# Reading a nanobody interface with holo-[acyl-carrier-protein] synthase

Target, holo-[acyl-carrier-protein] synthase from an Aerophobetes bacterium: MMVKGVGIDIVEIDRVRNALQKWGDIFENKILTGEEISSKEKSSKGRVTFLAGRFAAKEAIFKSLGISIPYWQKLSILAGERGEPVVKFRKEILKESKVKNVKRILVSISHSKKYAVAQALVLG

Starting nanobody: QVQLQESGGGLVQPGGSLRLSCAASGSVSSIYATGWYRQPPGKQREWVATIVRSGILKYADSVKGRFAISRDNAKNTVYLQMNDLKPEDTAVYYCNANSQYGLSWGQGTQVTVSS

Here is the predicted structure of the unmutated complex.
């Protein structure tokens, strides 16, 4: 398999905190799929940071595919056996992709106190 | 802690209906989301539907329009109404609850769609 796309996104955690304060569950439910919501790991202080990471990861994926419209509900980023992010995407998103023959999407997420950053690699 | 018990599974003909129940006990006020999953024979567990505490409902594409998730807060029970059942819906169905104590799973209930 070859790398066919790459994307990166960085987001201020305070921006996500402010959106959650203003919109609450509406904002979270816009970004996360039902599968993500019913399967995400517990973390009381980590809700904002978790969501910032997923927001950055999905943005990085959209960039890596050349997609300008954020199809939040067509991507799930789930926890693998070791807690690593695993991308599950609906095939319909590939019709919007500028990258062809997409077989796999990999993502890595990191954060500090102020920022969440994610990188996406598209493999084909 | 949160404990979950599924019920309502059984054998049904194609085109039939079943309603599954997921009864919650323990620290039920801490639950912010309840999900239904299924594991078909020889396959990995897959997500079916989610109900969020706020009432937002979400469905997998394969069941949208045929299944309906709902909640009775007085009984601390979440339901999955399954209509127009097909052989590919045959699976062990599990519910889970996401709460301040983490993720809790039920034991599963078998649904078999066969003539």
């Amino acid at each position: 398999m070859m790398v066919k796309g790459v994307g990166i996104d960085i987001v201020e955690i305070d921006r996500v905190r402010n959106a959650l304060q203003k919109w609450g569950d509406i904002f979270e439910n816009k970004i996360l799929t039902g599968e993500e919501i019913s399967s995400k790991e517990k973390s009381s202080k980590g809700r904002v940071t978790f969501l910032a990471g997923r927001f950055a990861a999905k943005e990085a994926i959209f960039k890596s595919l050349g997609i300008s419209i954020p199809y939040w509900q067509k991507l799930s980023i789930l926890a693998g056996e070791r807690g690593e992010p695993v991308v599950k995407f609906r095939k319909e998103i590939l019709k919007e992709s500028k990258v062809k023959n997409v077989k796999r999407i990999l993502v890595s997420i990191s954060h500090s106190k102020k920022y969440a950053v994610a990188q996406a690699l598209v493999l084909g | 802690q949160v404990q979950l018990q599924e019920s309502g599974g059984g054998l049904v003909q194609p085109g039939g209906s079943l309603r599954l129940s997921c009864a919650a006990s323990g620290s039920v006020s801490s639950i912010y989301a309840t999900g239904w999953y299924r594991q078909p024979p020889g396959k990995q567990r897959e997500w079916v539907a989610t109900i969020v505490r706020s009432g937002i409902l979400k469905y997998a594409d394969s069941v949208k329009g045929r299944f309906a998730i709902s909640r009775d807060n007085a009984k601390n029970t979440v339901y999955l109404q399954m209509n127009d059942l097909k052989p590919e819906d045959t699976a062990v169905y599990y519910c889970n609850a996401n709460s301040q104590y983490g993720l809790s799973w039920g034991q599963g209930t078998q649904v078999t769609v066969s003539s």

The target site includes helical residues Asp25, Asn29, Gly34, Glu35, Ile37, Ser38, Ser39 and Gln73, with loop residues such as Leu32, Lys40, Lys42 and Arg90. The binder meets it through its CDR loops and framework. Numbering runs sequentially along each chain, without an antibody scheme. All structures and binding effects here are computed, not measured.

## Step 1: Y101D

Does Y101D make the binder–target association less stable? No, predicted stability is about the same. Tyr101 in the binder's CDR3 only grazes target Lys42, and so does aspartate. The new negative charge finds no salt bridge, and the starting design stays.

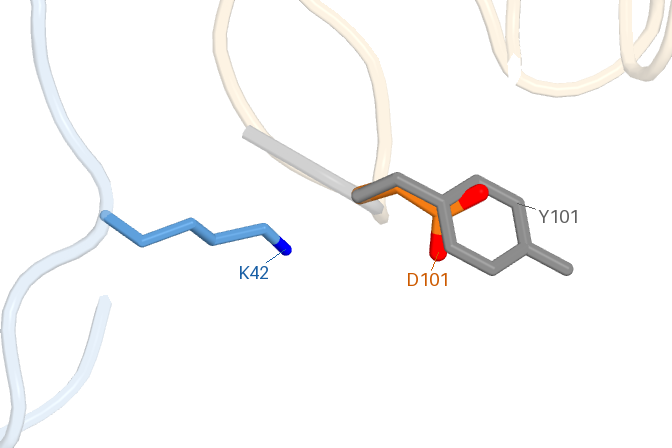
Y101D near target Lys42, with the old side chain gray, the new one orange and target residues blue. Dashes in these pictures mark polar contacts in a single prediction; some don't hold up in repeat predictions, and the text doesn't count them.

## Step 2: L103V

How does L103V compare with the best design so far? It probably outperforms it and is carried forward. Both side chains rest against target Ser39, but binder Asn96 and Asn98 now also pack against target Ser38. The shorter valine may let CDR3 settle closer.

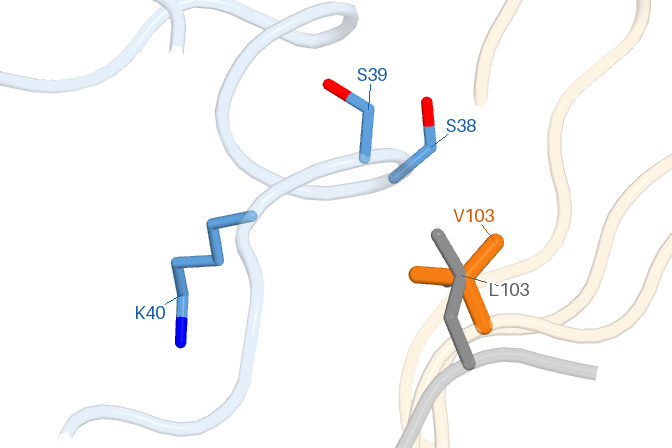
L103V with target Ser38, Ser39 and Lys40.

## Step 3: K58Q/N96Q/N98F

Does K58Q/N96Q/N98F retain less affinity than the best design so far? Yes, it is predicted to retain far less and is dropped. Binder Lys58, in CDR2, hydrogen-bonds to target Gln73 and the backbone of Asn29 and Leu32. Binder Asn96 and Asn98 bond to the target backbone at Ile37, Ser38 and Lys40. The variant has no reliable docked position, and no single swap can be blamed.

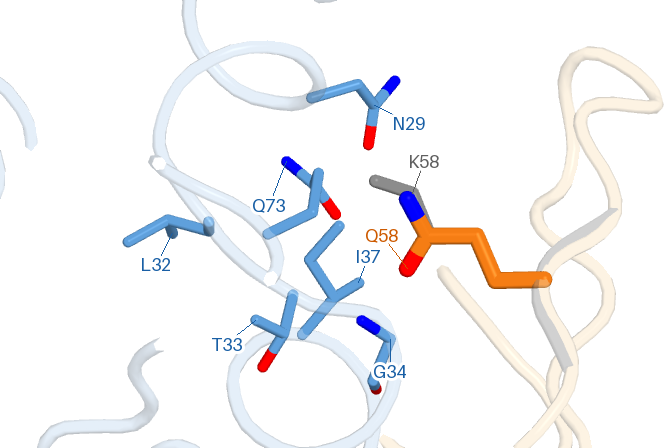
K58Q laid onto the earlier design's pose, near target Asn29, Leu32 and Gln73.

## Step 4: N96Y

What effect does N96Y have on target recognition? Predicted recognition suffers badly, so Asn96 stays. Tyrosine still touches target Ser38 but loses asparagine's hydrogen bond to its backbone. Binder Thr50 also loses its bond to Ser38 and its packing on Gly34, suggesting that the large ring displaces its neighbours.

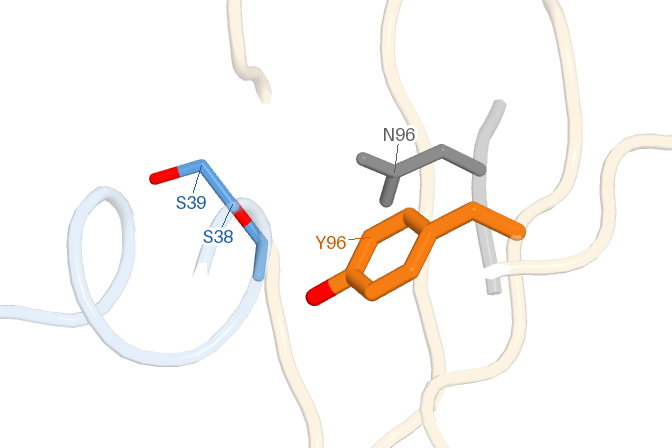
N96Y with target Ser38 and Ser39.

## Step 5: N98S

What's N98S likely to do to binding? Likely little, and it is not adopted. Serine gives up the hydrogen bond to target Ile37's backbone but keeps the one to Lys40's and still packs against Ser38. A small polar side chain seems sufficient here.

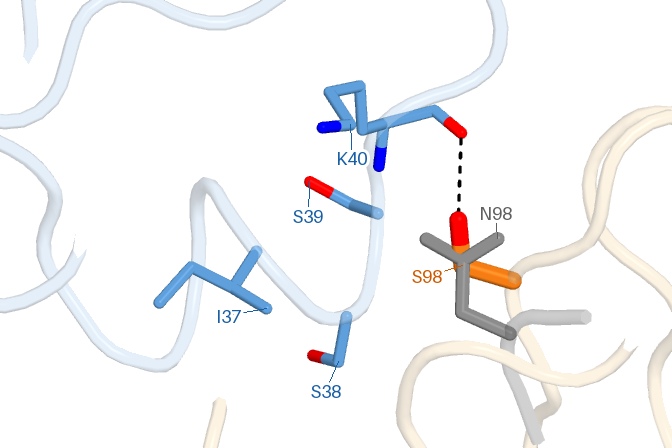
N98S with target Ile37, Ser38 and Lys40.

## Step 6: N96L

Does N96L make the association less stable? Yes, much less stable in the prediction, and it is discarded. Leucine is close to asparagine in size and still packs against target Ser38, but cannot hydrogen-bond to its backbone. A purely greasy side chain apparently suits this polar spot poorly.

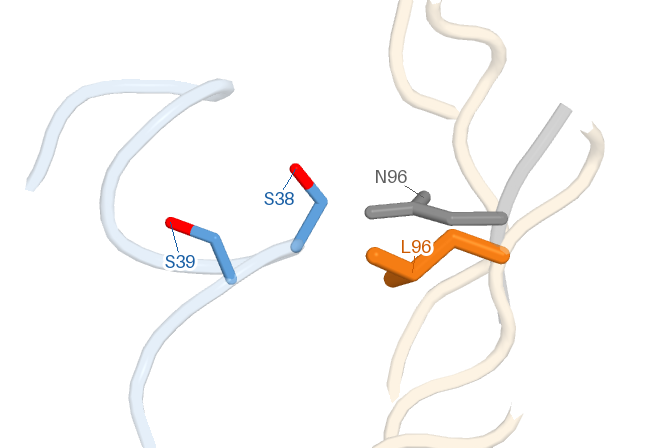
N96L beside target Ser38 and Ser39.

## Step 7: A33S

How does A33S measure up to the best design so far? It probably underperforms, so alanine remains. Ala33, in the binder's CDR1, packs against target Ile37, whereas serine only brushes Ile37 and Ser38. Binder Tyr37 also loses its hydrogen bond to Ser38. A hydroxyl may be a poorer partner for the hydrophobic isoleucine.

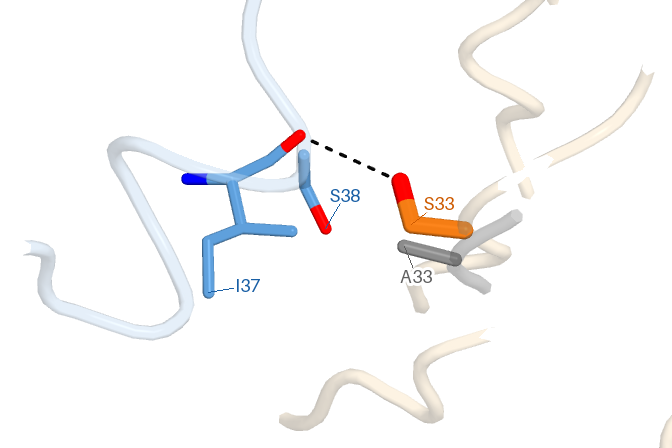
A33S with target Ile37 and Ser38.

## Step 8: K58Q

Does K58Q alone retain less affinity? Yes, it is expected to retain less, and Lys58 stays. Glutamine keeps the hydrogen bond to target Gln73, packs against Thr33 and Gly34, and bonds to Gly34's backbone. It no longer reaches Asn29, Leu32 or Ile37, which may explain the cost. This setback is milder than step 3's, so the CDR3 swaps presumably contributed there.

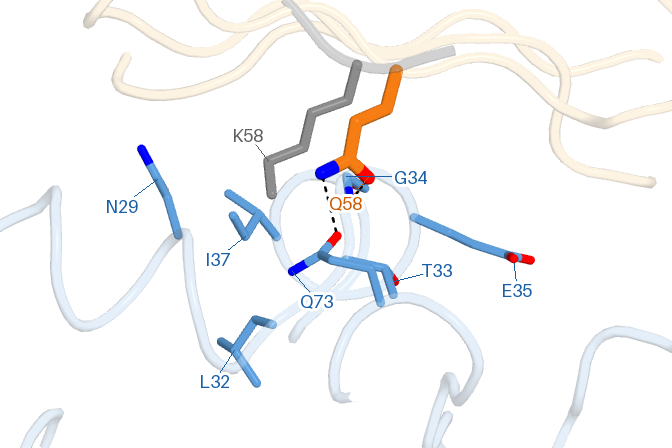
K58Q with target Asn29, Leu32, Thr33, Gly34, Ile37 and Gln73.

## Step 9: T50Q

How does T50Q affect recognition? Computed recognition falls sharply, and the swap is rejected. Thr50, in the binder's CDR2, packs against target Gly34 and Ser38 and hydrogen-bonds to both. Glutamine yields no dependable complex, perhaps because its long polar side chain cannot fit so close to the helix.

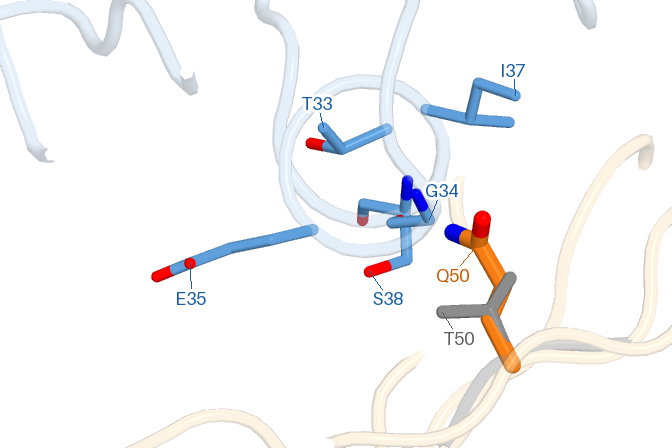
T50Q laid onto the earlier design's pose, near target Gly34 and Ser38.

## Step 10: A33W

What is A33W likely to do to binding? Likely diminish it greatly, so it is set aside. Alanine's methyl group lies against target Ile37, while the tryptophan variant finds no convincing placement. There is probably too little room for so large a ring.

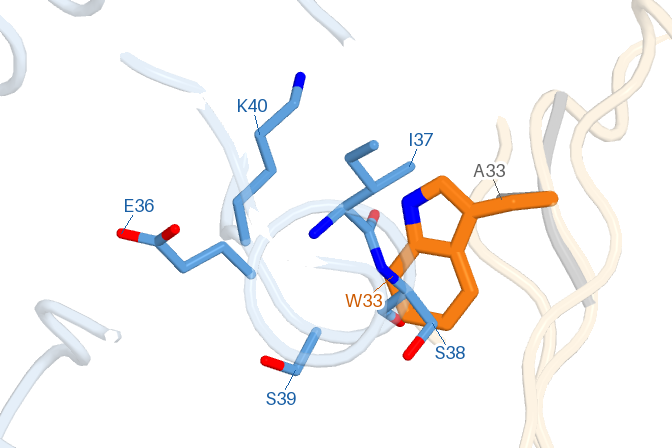
A33W laid onto the earlier design's pose, near target Ile37 and Ser38.

## Step 11: Y32D

Does Y32D destabilise the association? Yes, severely according to the model, and Tyr32 stays. This CDR1 tyrosine packs against target Lys40 and hydrogen-bonds to it. Aspartate leaves Lys40 for a salt bridge with target Arg47, which apparently cannot replace what the tyrosine provides.

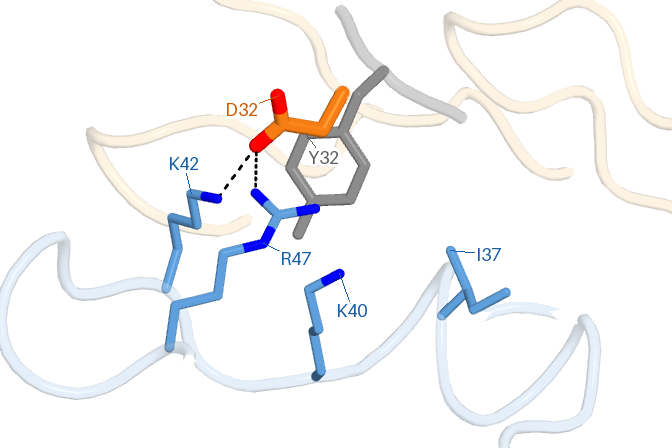
Y32D with target Lys40 and Arg47.

## Step 12: K58H

How does K58H fare against the best design so far? It probably outperforms it and joins L103V. Histidine gives up lysine's bonds to target Gln73 and the backbone of Asn29 and Leu32. Instead it packs against Asn29 and Gly34 and hydrogen-bonds to Asn29's side chain. Binder Ser54 gains packing and a hydrogen bond with target Asp25, although binder Ala33 leaves Ile37. Holding Asn29, which glutamine did not do, may be what counts.

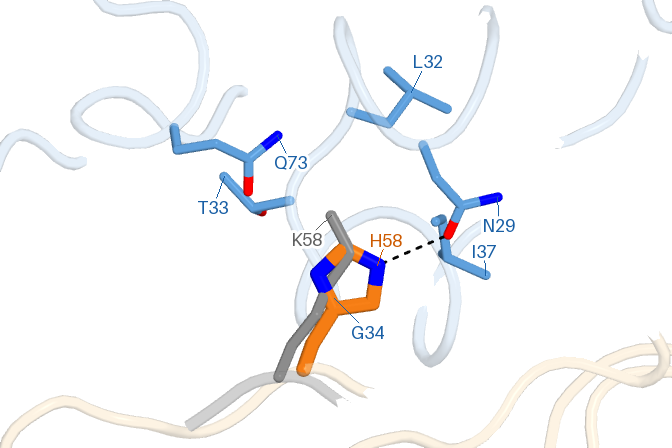
K58H with target Asn29, Leu32, Gly34 and Gln73.

## Step 13: T34S

Does T34S retain less affinity? No, predicted affinity is about the same, and threonine stays. Thr34 in the binder's CDR1 scarcely meets target Ser38, and serine makes no lasting contact. Gains and losses elsewhere seem to cancel.

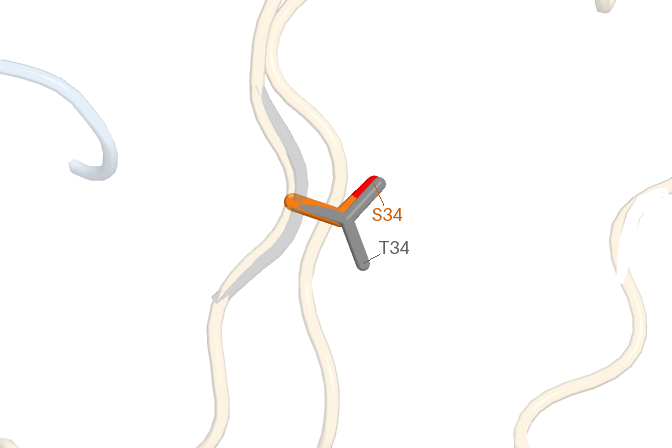
T34S, with no target residue close enough to be drawn.

## Step 14: V52Y

What does V52Y mean for recognition? Modelled recognition is far poorer, so valine is kept. Val52 in the binder's CDR2 packs against target Ile37, and tyrosine leaves the binder without a credible docking arrangement. The ring may crowd the target surface.

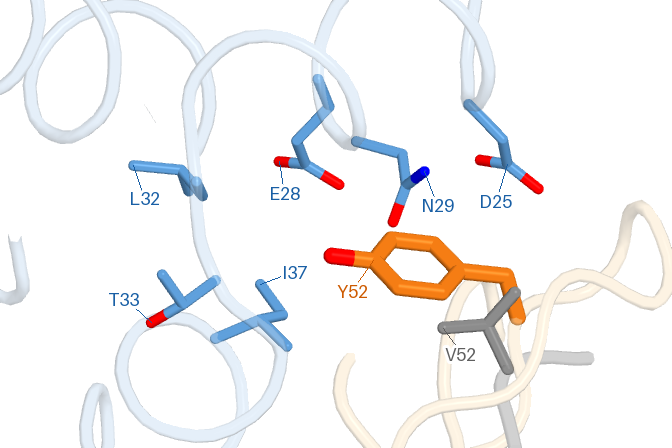
V52Y near target Asp25, Asn29 and Ile37.

## Step 15: T50L/N96H/V103L

What's T50L/N96H/V103L likely to do to binding? Likely enhance it, and all three swaps are carried forward. Binder Leu50 trades threonine's hydrogen bonds for broader packing across target Gly34, Ile37 and Ser38, while framework Trp47 gains a hydrogen bond to Ser38. Binder His96 packs against Ser38 without asparagine's backbone bond, so that bond is dispensable in this combination. Position 103 returns to leucine and only skims the target. The gain cannot be assigned to any one swap.

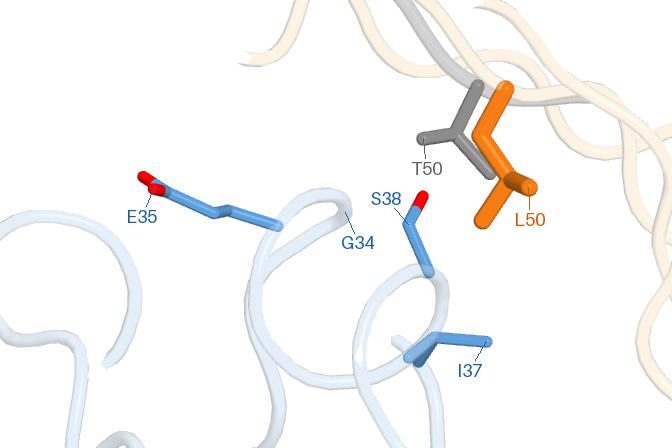
T50L with target Gly34, Ile37 and Ser38.

## Step 16: N98L

Does N98L make the association less stable? Yes, it is predicted to be far less stable, and Asn98 stays. In this design the asparagine hydrogen-bonds to the target backbone at Ile37, Ser38 and Lys40. Leucine cannot make such bonds, and no trustworthy complex emerges. Since serine was tolerated, a small hydrogen-bonding side chain seems to be the requirement.

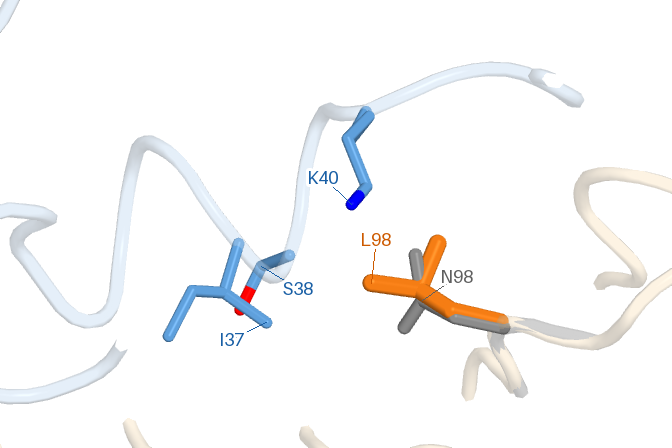
N98L laid onto the earlier design's pose, near target Ile37, Ser38 and Lys40.

## Step 17: L50F/H96F/Y101H

How does L50F/H96F/Y101H compare with the best design so far? It probably underperforms by a wide margin and is dropped. Binder Leu50 and His96 both press against target Ser38, while Tyr101 only grazes Lys42. The variant has no well-defined bound position. Two phenyl rings might overcrowd the helix, but the swaps are not tested separately.

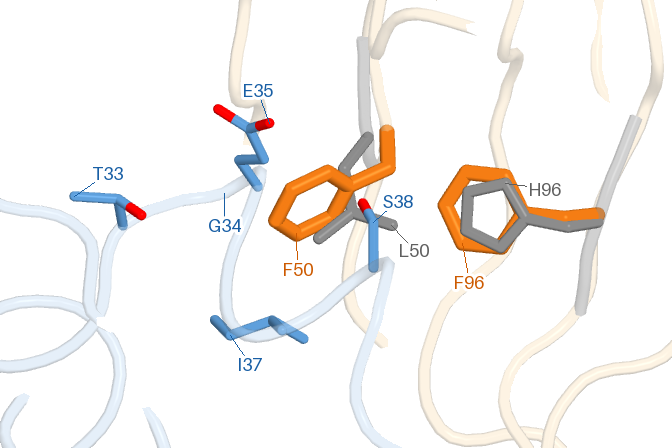
L50F and H96F laid onto the earlier design's pose, near target Gly34, Ile37 and Ser38.

## The resulting design

The best design overall comes from step 15 and differs from the start by T50L/K58H/N96H. It is predicted to bind far better than the start, with a confidently modelled interface.

Final sequence: QVQLQESGGGLVQPGGSLRLSCAASGSVSSIYATGWYRQPPGKQREWVALIVRSGILHYADSVKGRFAISRDNAKNTVYLQMNDLKPEDTAVYYCHANSQYGLSWGQGTQVTVSS

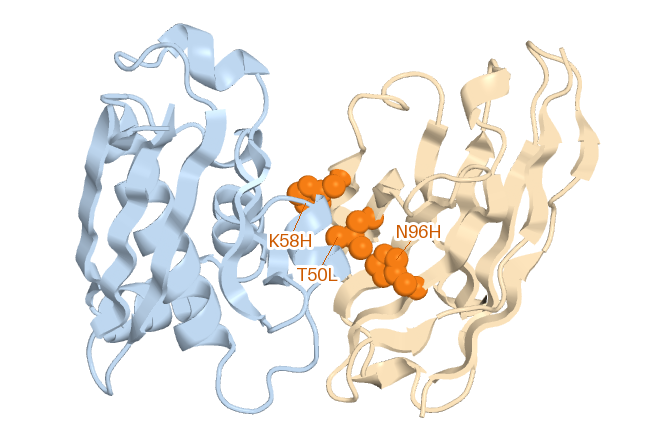
The final complex, with the target pale blue, the binder pale orange and side chains that differ from the start as orange spheres.

## What this target wants

The predictions favor a close fit around target Gly34, Ile37 and Ser38. Binder Leu50 covers this patch, supported by framework Tyr37 and Trp47. Position 98 does best with a small polar side chain, asparagine or serine, that can bond to the target backbone. Position 96 appears to prefer a compact polar one: asparagine, or histidine alongside Leu50.

Nearby, the predictions favor histidine at binder position 58 against target Asn29. In the final model, binder Val52, Ser54 and Ile56 meet target Asp25, and binder Asp61 forms a salt bridge with target Arg90. Binder positions 34 and 101 tolerate the single swaps tried, and either leucine or valine can serve at 103.

The predictions argue against large rings at binder positions 33 and 52, tyrosine at 96, leucine at 96 or 98, glutamine at 50 or 58, serine at 33 and aspartate in place of Tyr32.